# Antibody replacements against a DeoR-type HTH protein

The target is a bacterial protein containing a DeoR-type helix-turn-helix (HTH) domain, and the sequence here may cover just one domain.

Target: MQFGIPKPKYFYDMSGFWVKFSKDVFDMDYLKSLGLNERQIQAIKFVKVNGKITNSEYQANYGVARNTATRDLAEMVGKGILKSSETKGAGSYYEL

Starting antibody Fv: VH: QVQLQESGPGLVKPSETLSLTCTVSGYSSSSAYQENWIRQPFGKGLEWMGYINSNGNTNFNPSLKNRVTISRDTSKNQFSLKLSSVTAADTAVYYCARIYLLRPEYYWGQGTTVTVSS VL: DIQMTQSPSSLSASVGDRVTITCRASQDISKALNWYQQKPGKAPKLLIYYTYRLASGVPSRFSGSGSGTDYTFTISSLQPEDIATYFCQQNYSNSSTFGGGTKLEIK

The two are predicted to dock like this:
């Protein structure tokens, strides 16, 4: 239930972080313009804070069945907003 | 910063397959992205041809129908375009581009001219 | 498939002039509209995304506005280095499309 200010772990990944931090657009209006629904927008914010999200976490966080979570996550992957893990089945996850 | 460079033949005969490769180099984010091909006939506007994203999913311009294939080789930091059955109408400058939607950040190659002629 | 109608196709203006270019989408694109500058012989450069947000390093004389289907790009005071072709792009659908472009020349 800890949805506070994002932990600054992105500051420790020096690769593109300064550019990413200064230019990241995580507001509701822009994300809606990419065709995302409210669950998907919250999932992106969740991934920013926590590093990843699983299908089970998506279901629990947003109160949806597995099929809805799968469809929502697959849409973000297809748009190139999230990446799916190489791991399949148990242990699979999604990240930015 | 991320740099992109197109490579491939500048001249292709009609009915053959146009094949281009884009090499991605430089410092890049680990974030999800789309890798796009865009072309521009001389004196005309830009036409989006399609993308392959960081997960390997593709999406193509319906007006190019089944003539376009986009693939990638992540071990070489490359992605490629194949356009089949070319005609003179396919003569254009071809650009590759990597797009990070959430930044957003857009990185374009310098473009390569492909002429379709006998 | 979302069609983008851009006007005018060409434009001549003097240094210091206010320049306006428009794009109309065939359907509501929820402000998912980008503007690019392309100088002769070079790749396009993103100037504006999400209708009005300036890309990094873009001078403040460039601006954008609009909503729904109607979008406008403005250069508040034209500079000599602004000679280029400008075009819009909708990024609302997975099958992105560009406007036809506006060639801008200095008188």
């Amino acid at each position: 239930m800890q949805f506070g200010i994002p932990k600054p772990k992105y500051f420790y990944d020096m690769s593109g972080f300064w550019v990413k931090f200064s230019k990241d657009v995580f507001d509701m209006d822009y994300l809606k313009s990419l065709g995302l629904n409210e669950r998907q927008i919250q999932a992106i914010k969740f991934v920013k804070v926590n590093g990843k999200i699983t299908n089970s976490e998506y279901q629990a966080n947003y109160g949806v069945a597995r099929n809805t979570a799968t469809r929502d996550l697959a849409e973000m992957v297809g748009k190139g907003i999230l990446k799916s893990s190489e791991t399949k089945g148990a242990g699979s996850y999604y990240e930015l | 910063q991320v740099q992109l460079q197109e490579s491939g033949p500048g001249l292709v005969k009609p009915s053959e397959t146009l094949s281009l490769t884009c090499t991605v180099s430089g410092y890049s984010s680990s974030s999800a992205y789309q890798e796009n091909w865009i072309r521009q006939p001389f004196g005309k506007g830009l036409e989006w041809m399609g993308y392959i994203n960081s997960n390997g999913n593709t999406n193509f311009n319906p007006s190019l129908k089944n003539r376009v294939t986009i693939s990638r080789d992540t071990s070489k930091n490359q992605f490629s375009l194949k356009l089949s059955s070319v005609t003179a109408a396919d003569t254009a400058v071809y650009y590759c581009a990597r797009i990070y939607l959430l930044r957003p950040e857009y990185y374009w190659g310098q473009g390569t001219t492909v002429t379709v002629s006998s | 498939d979302i069609q983008m109608t851009q006007s005018p196709s060409s434009l001549s203006a003097s240094v210091g002039d206010r320049v306006t270019i428009t794009c109309r989408a065939s359907q509501d694109i929820s402000k998912a509209l980008n503007w690019y500058q392309q100088k002769p012989g070079k790749a396009p450069k993103l100037l504006i995304y999400y209708t009005y947000r300036l890309a990094s390093g873009v001078p403040s004389r460039f601006s954008g506005s609009g909503s729904g289907t109607d979008y406008t790009f403005t250069i508040s005071s034209l500079q000599p280095e602004d000679i280029a072709t400008y075009f819009c792009q909708q990024n609302y659908s997975n099958s992105s499309t560009f406007g036809g472009g506006t060639k801008l020349e200095i008188k």

The site spans two stretches of the target: a helix around D29, Y30 and S33, with D27 just before it, and a helix ending at K79 that runs into the loop G80 to K83. Numbering is sequential along each chain. No binding was measured, so all structures and outcomes here are computed predictions. Each step makes one replacement in the baseline, the best design so far.

## 1. Light A32->D

Bearing light A32->D in CDR-L1, the binder is predicted to bind far less strongly. Alanine rests against target S33, whereas the aspartate variant finds no reliable pose. This spot probably lacks room for a larger, charged group.

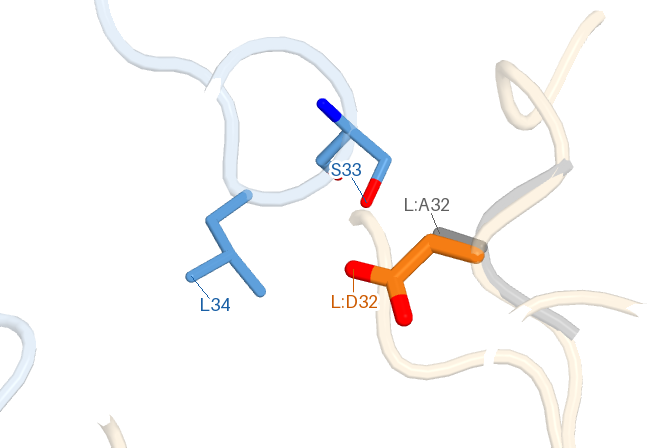
Light A32->D laid onto the baseline pose, with the old side chain gray, the new one orange, and target S33 and L34 blue. Only one of the repeated predictions is pictured each time, with dashes for its possible hydrogen bonds; a bond that most other predictions lack is treated as absent in the text.

## 2. Light A55->P

Taken alone, light A55->P in CDR-L2 is expected to bind about as tightly as the baseline. Neither residue keeps a contact with the target, which may explain the tolerance. Alanine stays.

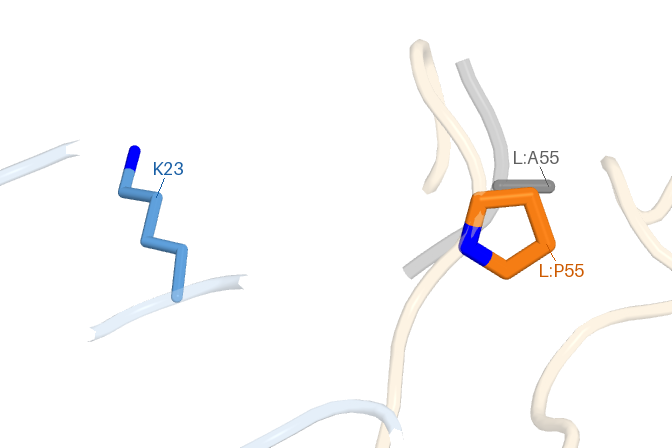
Light A55->P with target K23.

## 3. Heavy S31->D

The predicted binding verdict for heavy S31->D in CDR-H1: greatly improved. Serine grazes target K83 and L96, and aspartate has no lasting partner, so direct contacts do not explain the gain. Longer-range attraction to target lysines is one possibility.

The pose also shifts. Heavy N53 and N55 gain hydrogen bonds to the backbone of target K79 and V77, respectively, and heavy N55 meets target G80. Heavy S30 loses its backbone bond to target K83, and heavy A32 eases off target I81 and L82. This variant becomes the baseline.

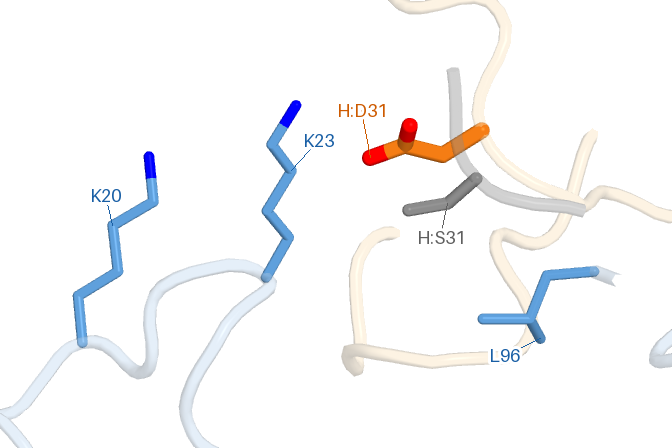
Heavy S31->D with target K20, K23 and L96.

## 4. Heavy L101->Y

Judged against the baseline, heavy L101->Y in CDR-H3 has a far looser modelled hold. Leucine nestles among target L34, G80 and I81. Tyrosine gives that up for a backbone hydrogen bond to target Y30, and the shifted pose costs heavy N53 its contacts with target G78 to G80. The large, polar-tipped ring seems a poor fit for this nonpolar patch.

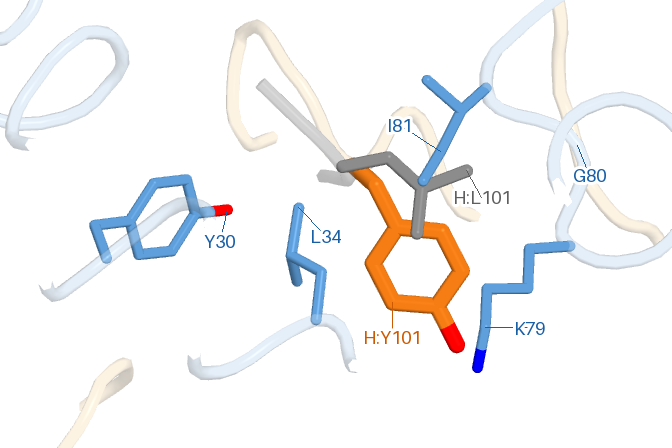
Heavy L101->Y with target Y30, L34, K79, G80 and I81.

## 5. Heavy N55->D

After heavy N55->D in CDR-H2, predicted affinity is about the same. Asparagine hydrogen-bonds to the backbone of target V77 and L82. Aspartate cannot donate such bonds from its side chain, and in a shifted pose it bonds to target S84 and leans on V77 and K83. The trade appears even, and asparagine stays.

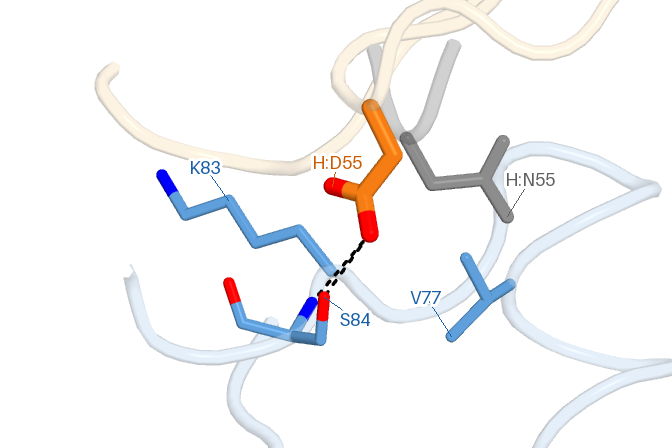
Heavy N55->D with target V77, K83 and S84, the old binder laid onto the new pose.

## 6. Light Y49->W

Bearing light Y49->W in the framework, the binder is computed to bind much more weakly. Tyrosine hydrogen-bonds to target D27 and lies against D27, D29 and Y30. Tryptophan keeps only target Y30, and the pose moves. The bigger ring apparently cannot reproduce tyrosine's fit or the placement of its hydroxyl.

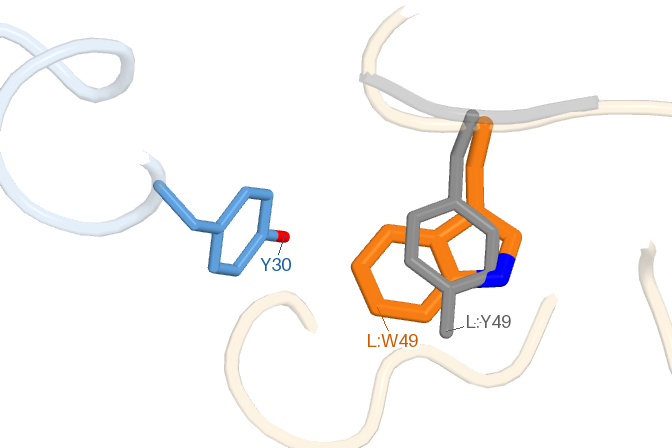
Light Y49->W with target Y30, the old binder laid onto the new pose.

## 7. Light N94->S

On its own, light N94->S in CDR-L3 is predicted to bind more tightly than the baseline. Asparagine touches and hydrogen-bonds to target K79, while the shorter serine has no persistent contact. Heavy N53 also loses its bond to the target K79 backbone, and heavy N55 leaves target G80. These losses do not explain the gain. Serine is carried forward.

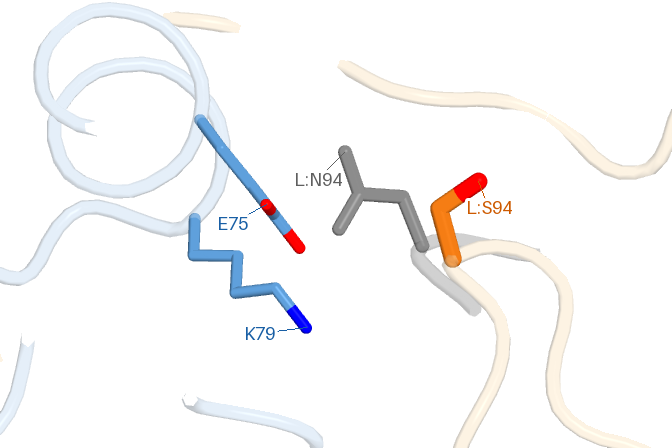
Light N94->S with target E75 and K79.

## 8. Light R53->Y

The computed binding verdict for light R53->Y in CDR-L2: much worse. Arginine forms salt bridges with target D27 and D29, whereas tyrosine touches and hydrogen-bonds to D29 alone. Nearby, light Y49 stops packing against target D27, and light Y52 loses its bond to target D29. The bulky ring may be disturbing these neighbours.

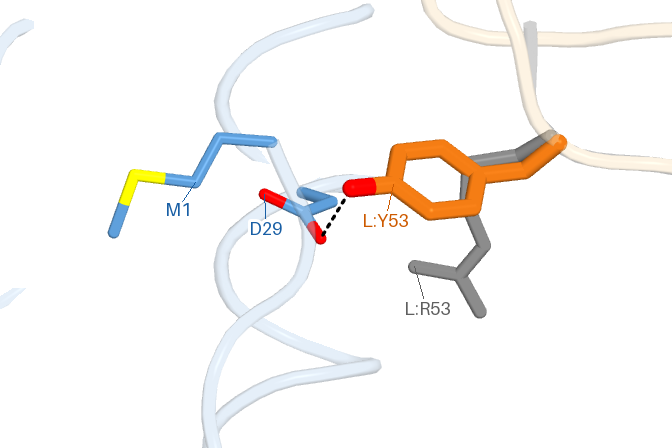
Light R53->Y with target M1 and D29, the old binder laid onto the new pose.

## 9. Light R53->N

Against the baseline, the predicted hold of light R53->N is neither firmer nor looser. Asparagine also swaps the salt bridges for a hydrogen bond to target D29, but leaves neighbouring contacts intact. This suggests that tyrosine's penalty comes from its bulk more than from the lost charge. Arginine stays.

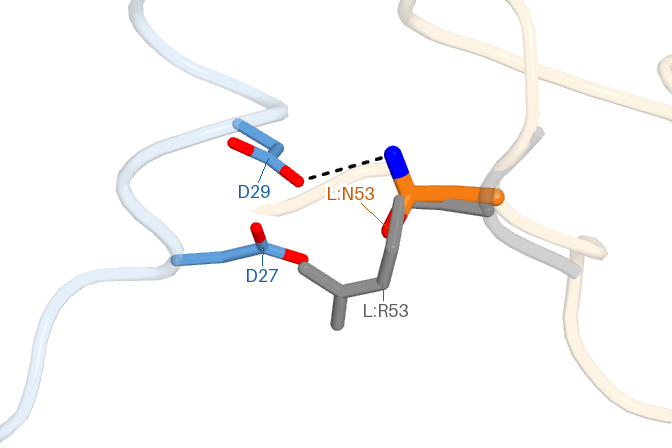
Light R53->N with target D27 and D29.

## 10. Heavy Q34->Y

After heavy Q34->Y in CDR-H1, expected affinity is far lower. Glutamine hydrogen-bonds to the backbone of target K79, and with tyrosine no dependable pose emerges. A rigid ring likely cannot fit where the flexible amide reaches the helix end.

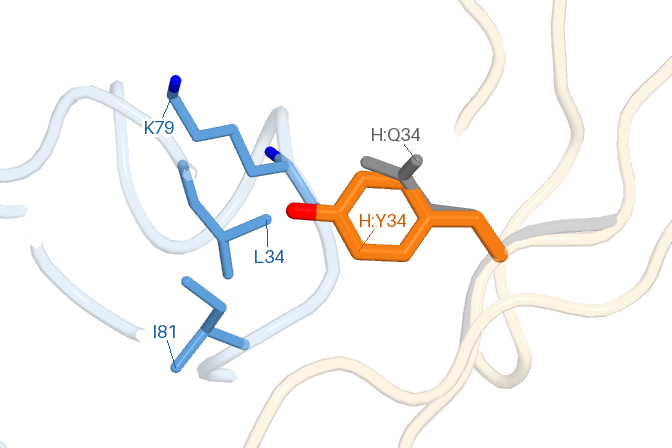
Heavy Q34->Y laid onto the baseline pose, with target L34, K79 and I81.

## 11. Heavy Y106->F

With heavy Y106->F in CDR-H3, the binder is modelled to bind far less strongly. Tyrosine sits against target Y30, a contact phenylalanine does not sustain. As the pose shifts, heavy Y100 loses its backbone bond to target Y30, and heavy L101 leaves target G80 and I81. Only a hydroxyl is removed, so that group may help position the loop.

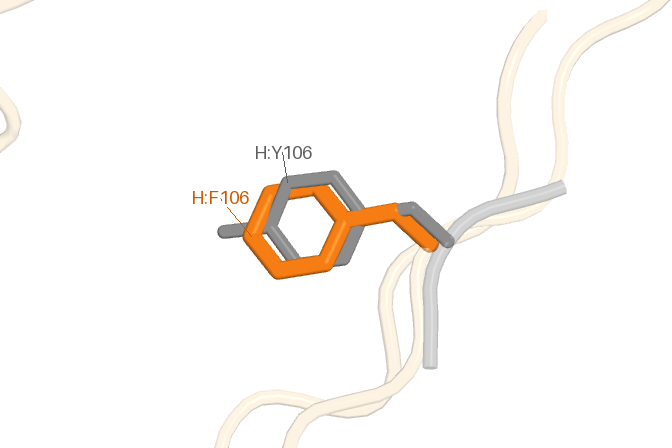
Heavy Y106->F, the old binder laid onto the new pose, with no target residue close enough to draw.

## 12. Heavy S30->T

Taken alone, heavy S30->T in CDR-H1 is predicted to bind about as tightly as the baseline. Neither residue steadily engages the target in this pose, so the extra methyl presumably has nothing to meet. Serine stays.

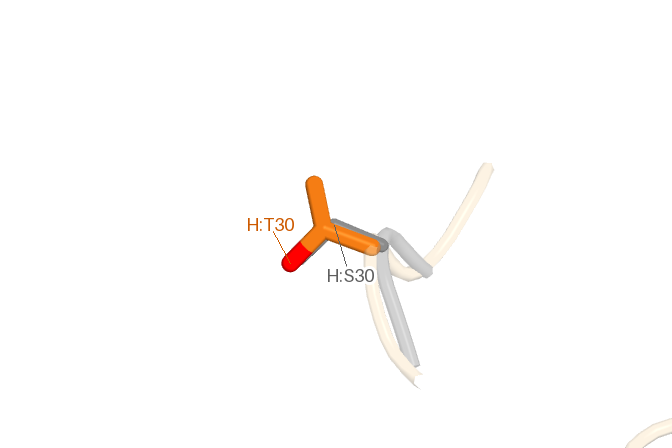
Heavy S30->T, with no target residue close enough to draw.

## 13. Light Y92->N

The predicted binding verdict for light Y92->N in CDR-L3: steady. Both residues only brush target G35, so the ring seems to add little. Heavy N55 loses its bond to the target V77 backbone at no evident cost. Tyrosine stays.

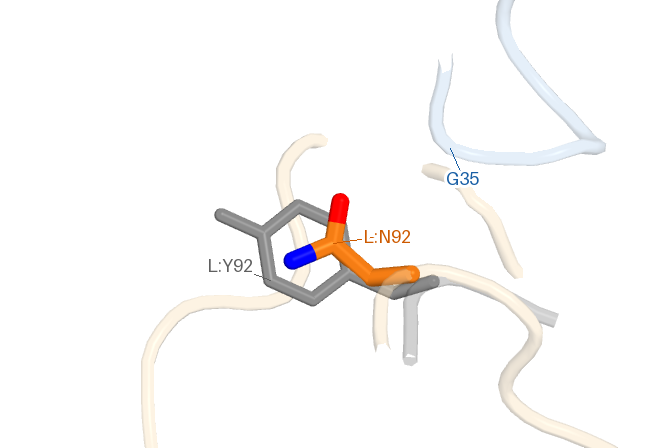
Light Y92->N with target G35.

## 14. Light Y49->Q

Compared with the baseline, light Y49->Q has a much looser computed hold. Glutamine still touches target Y30 but loses tyrosine's packing and hydrogen bond with target D27. Heavy Y106 also leaves target Y30, and new heavy L102 contacts with target I44 and L96 do not compensate. As with tryptophan, losing target D27 is a plausible cause.

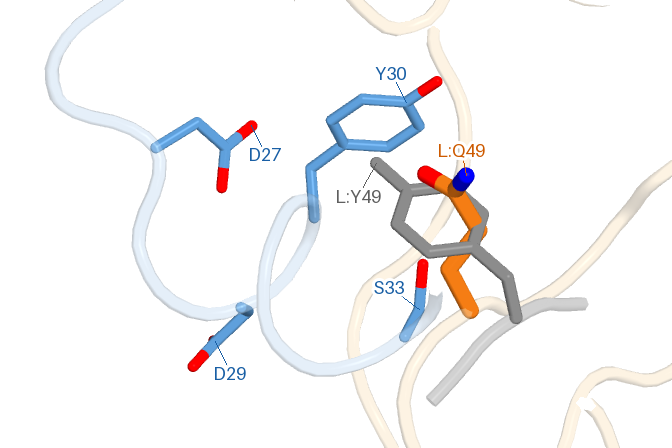
Light Y49->Q with target D27, D29, Y30 and S33.

## 15. Light Y52->H

After light Y52->H in CDR-L2, predicted affinity is far lower. Tyrosine hydrogen-bonds to target D29, while histidine, probably too short, makes no stable contact. The pose shifts, breaking the bonds from heavy N55 and N57 to target V77 and from heavy Y100 to target Y30.

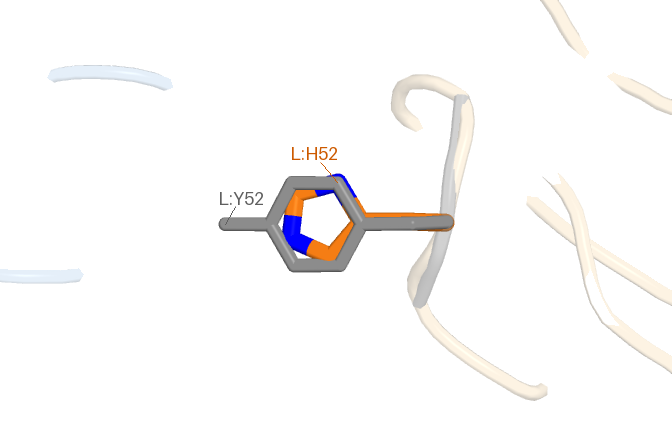
Light Y52->H, the old binder laid onto the new pose, with no target residue close enough to draw.

## 16. Heavy R103->E

Bearing heavy R103->E in CDR-H3, the binder is expected to bind with about unchanged strength. Arginine's starting salt bridge to target D24 is already absent in this baseline, where it merely skims target Y30. Glutamate makes a backbone hydrogen bond to that tyrosine. Charge seems unimportant here, and arginine stays.

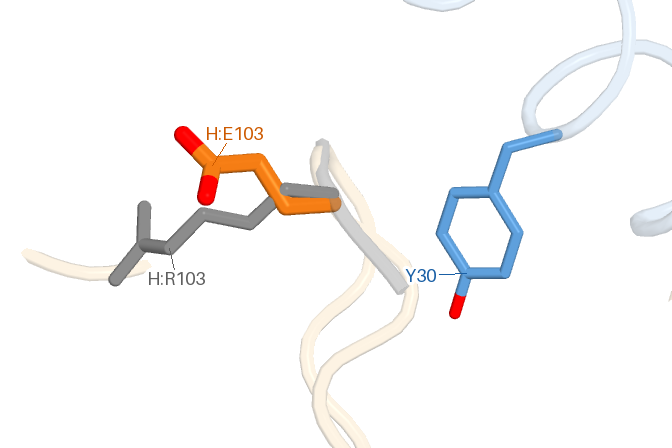
Heavy R103->E with target Y30.

## 17. Heavy A32->I

By itself, heavy A32->I in CDR-H1 is predicted to bind more tightly than the baseline. Alanine hardly reaches target G80 and I81, while isoleucine packs against target L96. The added nonpolar contact probably outweighs the lost bond from heavy N57 to the target V77 backbone. Isoleucine is kept.

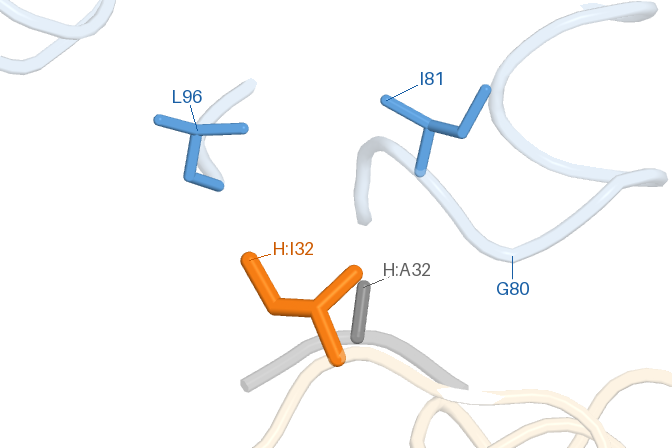
Heavy A32->I with target G80, I81 and L96.

## The final design and what the target wants

The best design carries heavy S31->D, light N94->S and heavy A32->I. It is predicted to bind far better than the start, with a confidently modelled interface.

Final design: VH: QVQLQESGPGLVKPSETLSLTCTVSGYSSSDIYQENWIRQPFGKGLEWMGYINSNGNTNFNPSLKNRVTISRDTSKNQFSLKLSSVTAADTAVYYCARIYLLRPEYYWGQGTTVTVSS VL: DIQMTQSPSSLSASVGDRVTITCRASQDISKALNWYQQKPGKAPKLLIYYTYRLASGVPSRFSGSGSGTDYTFTISSLQPEDIATYFCQQNYSSSSTFGGGTKLEIK

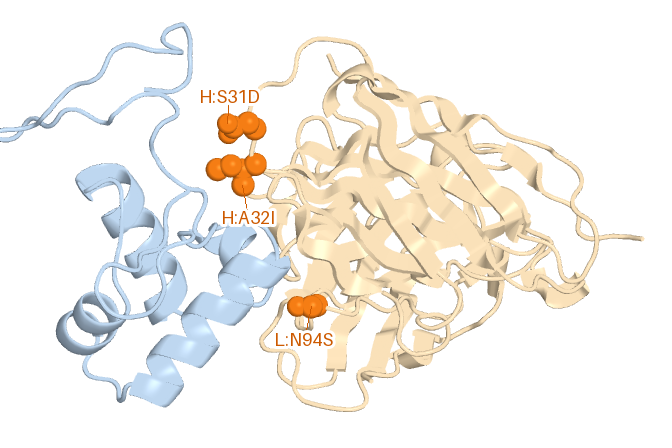
The final complex, with the target pale blue, the binder pale orange and side chains that differ from the start as orange spheres.

At target D27 and D29, the predictions favor hydrogen-bonding tyrosines at light 49 and 52, with arginine or asparagine at light 53. Target Y30 is best met by tyrosine at heavy 106, hydroxyl included. Aliphatic side chains suit the nonpolar surfaces: leucine at heavy 101 against target L34, G80 and I81, and isoleucine at heavy 32 against target L96. The target backbone from V77 to K79 takes hydrogen bonds from heavy Q34, Y51, N53 and N55, although heavy 55 tolerates aspartate. Aspartate at heavy 31 and serine at light 94 are also favored, without direct contacts to explain why.

The predictions argue against aspartate at light 32, against tyrosine at heavy 34, heavy 101 or light 53, and against swapping the tyrosines at light 49, light 52 and heavy 106, even for the other aromatic residues tried.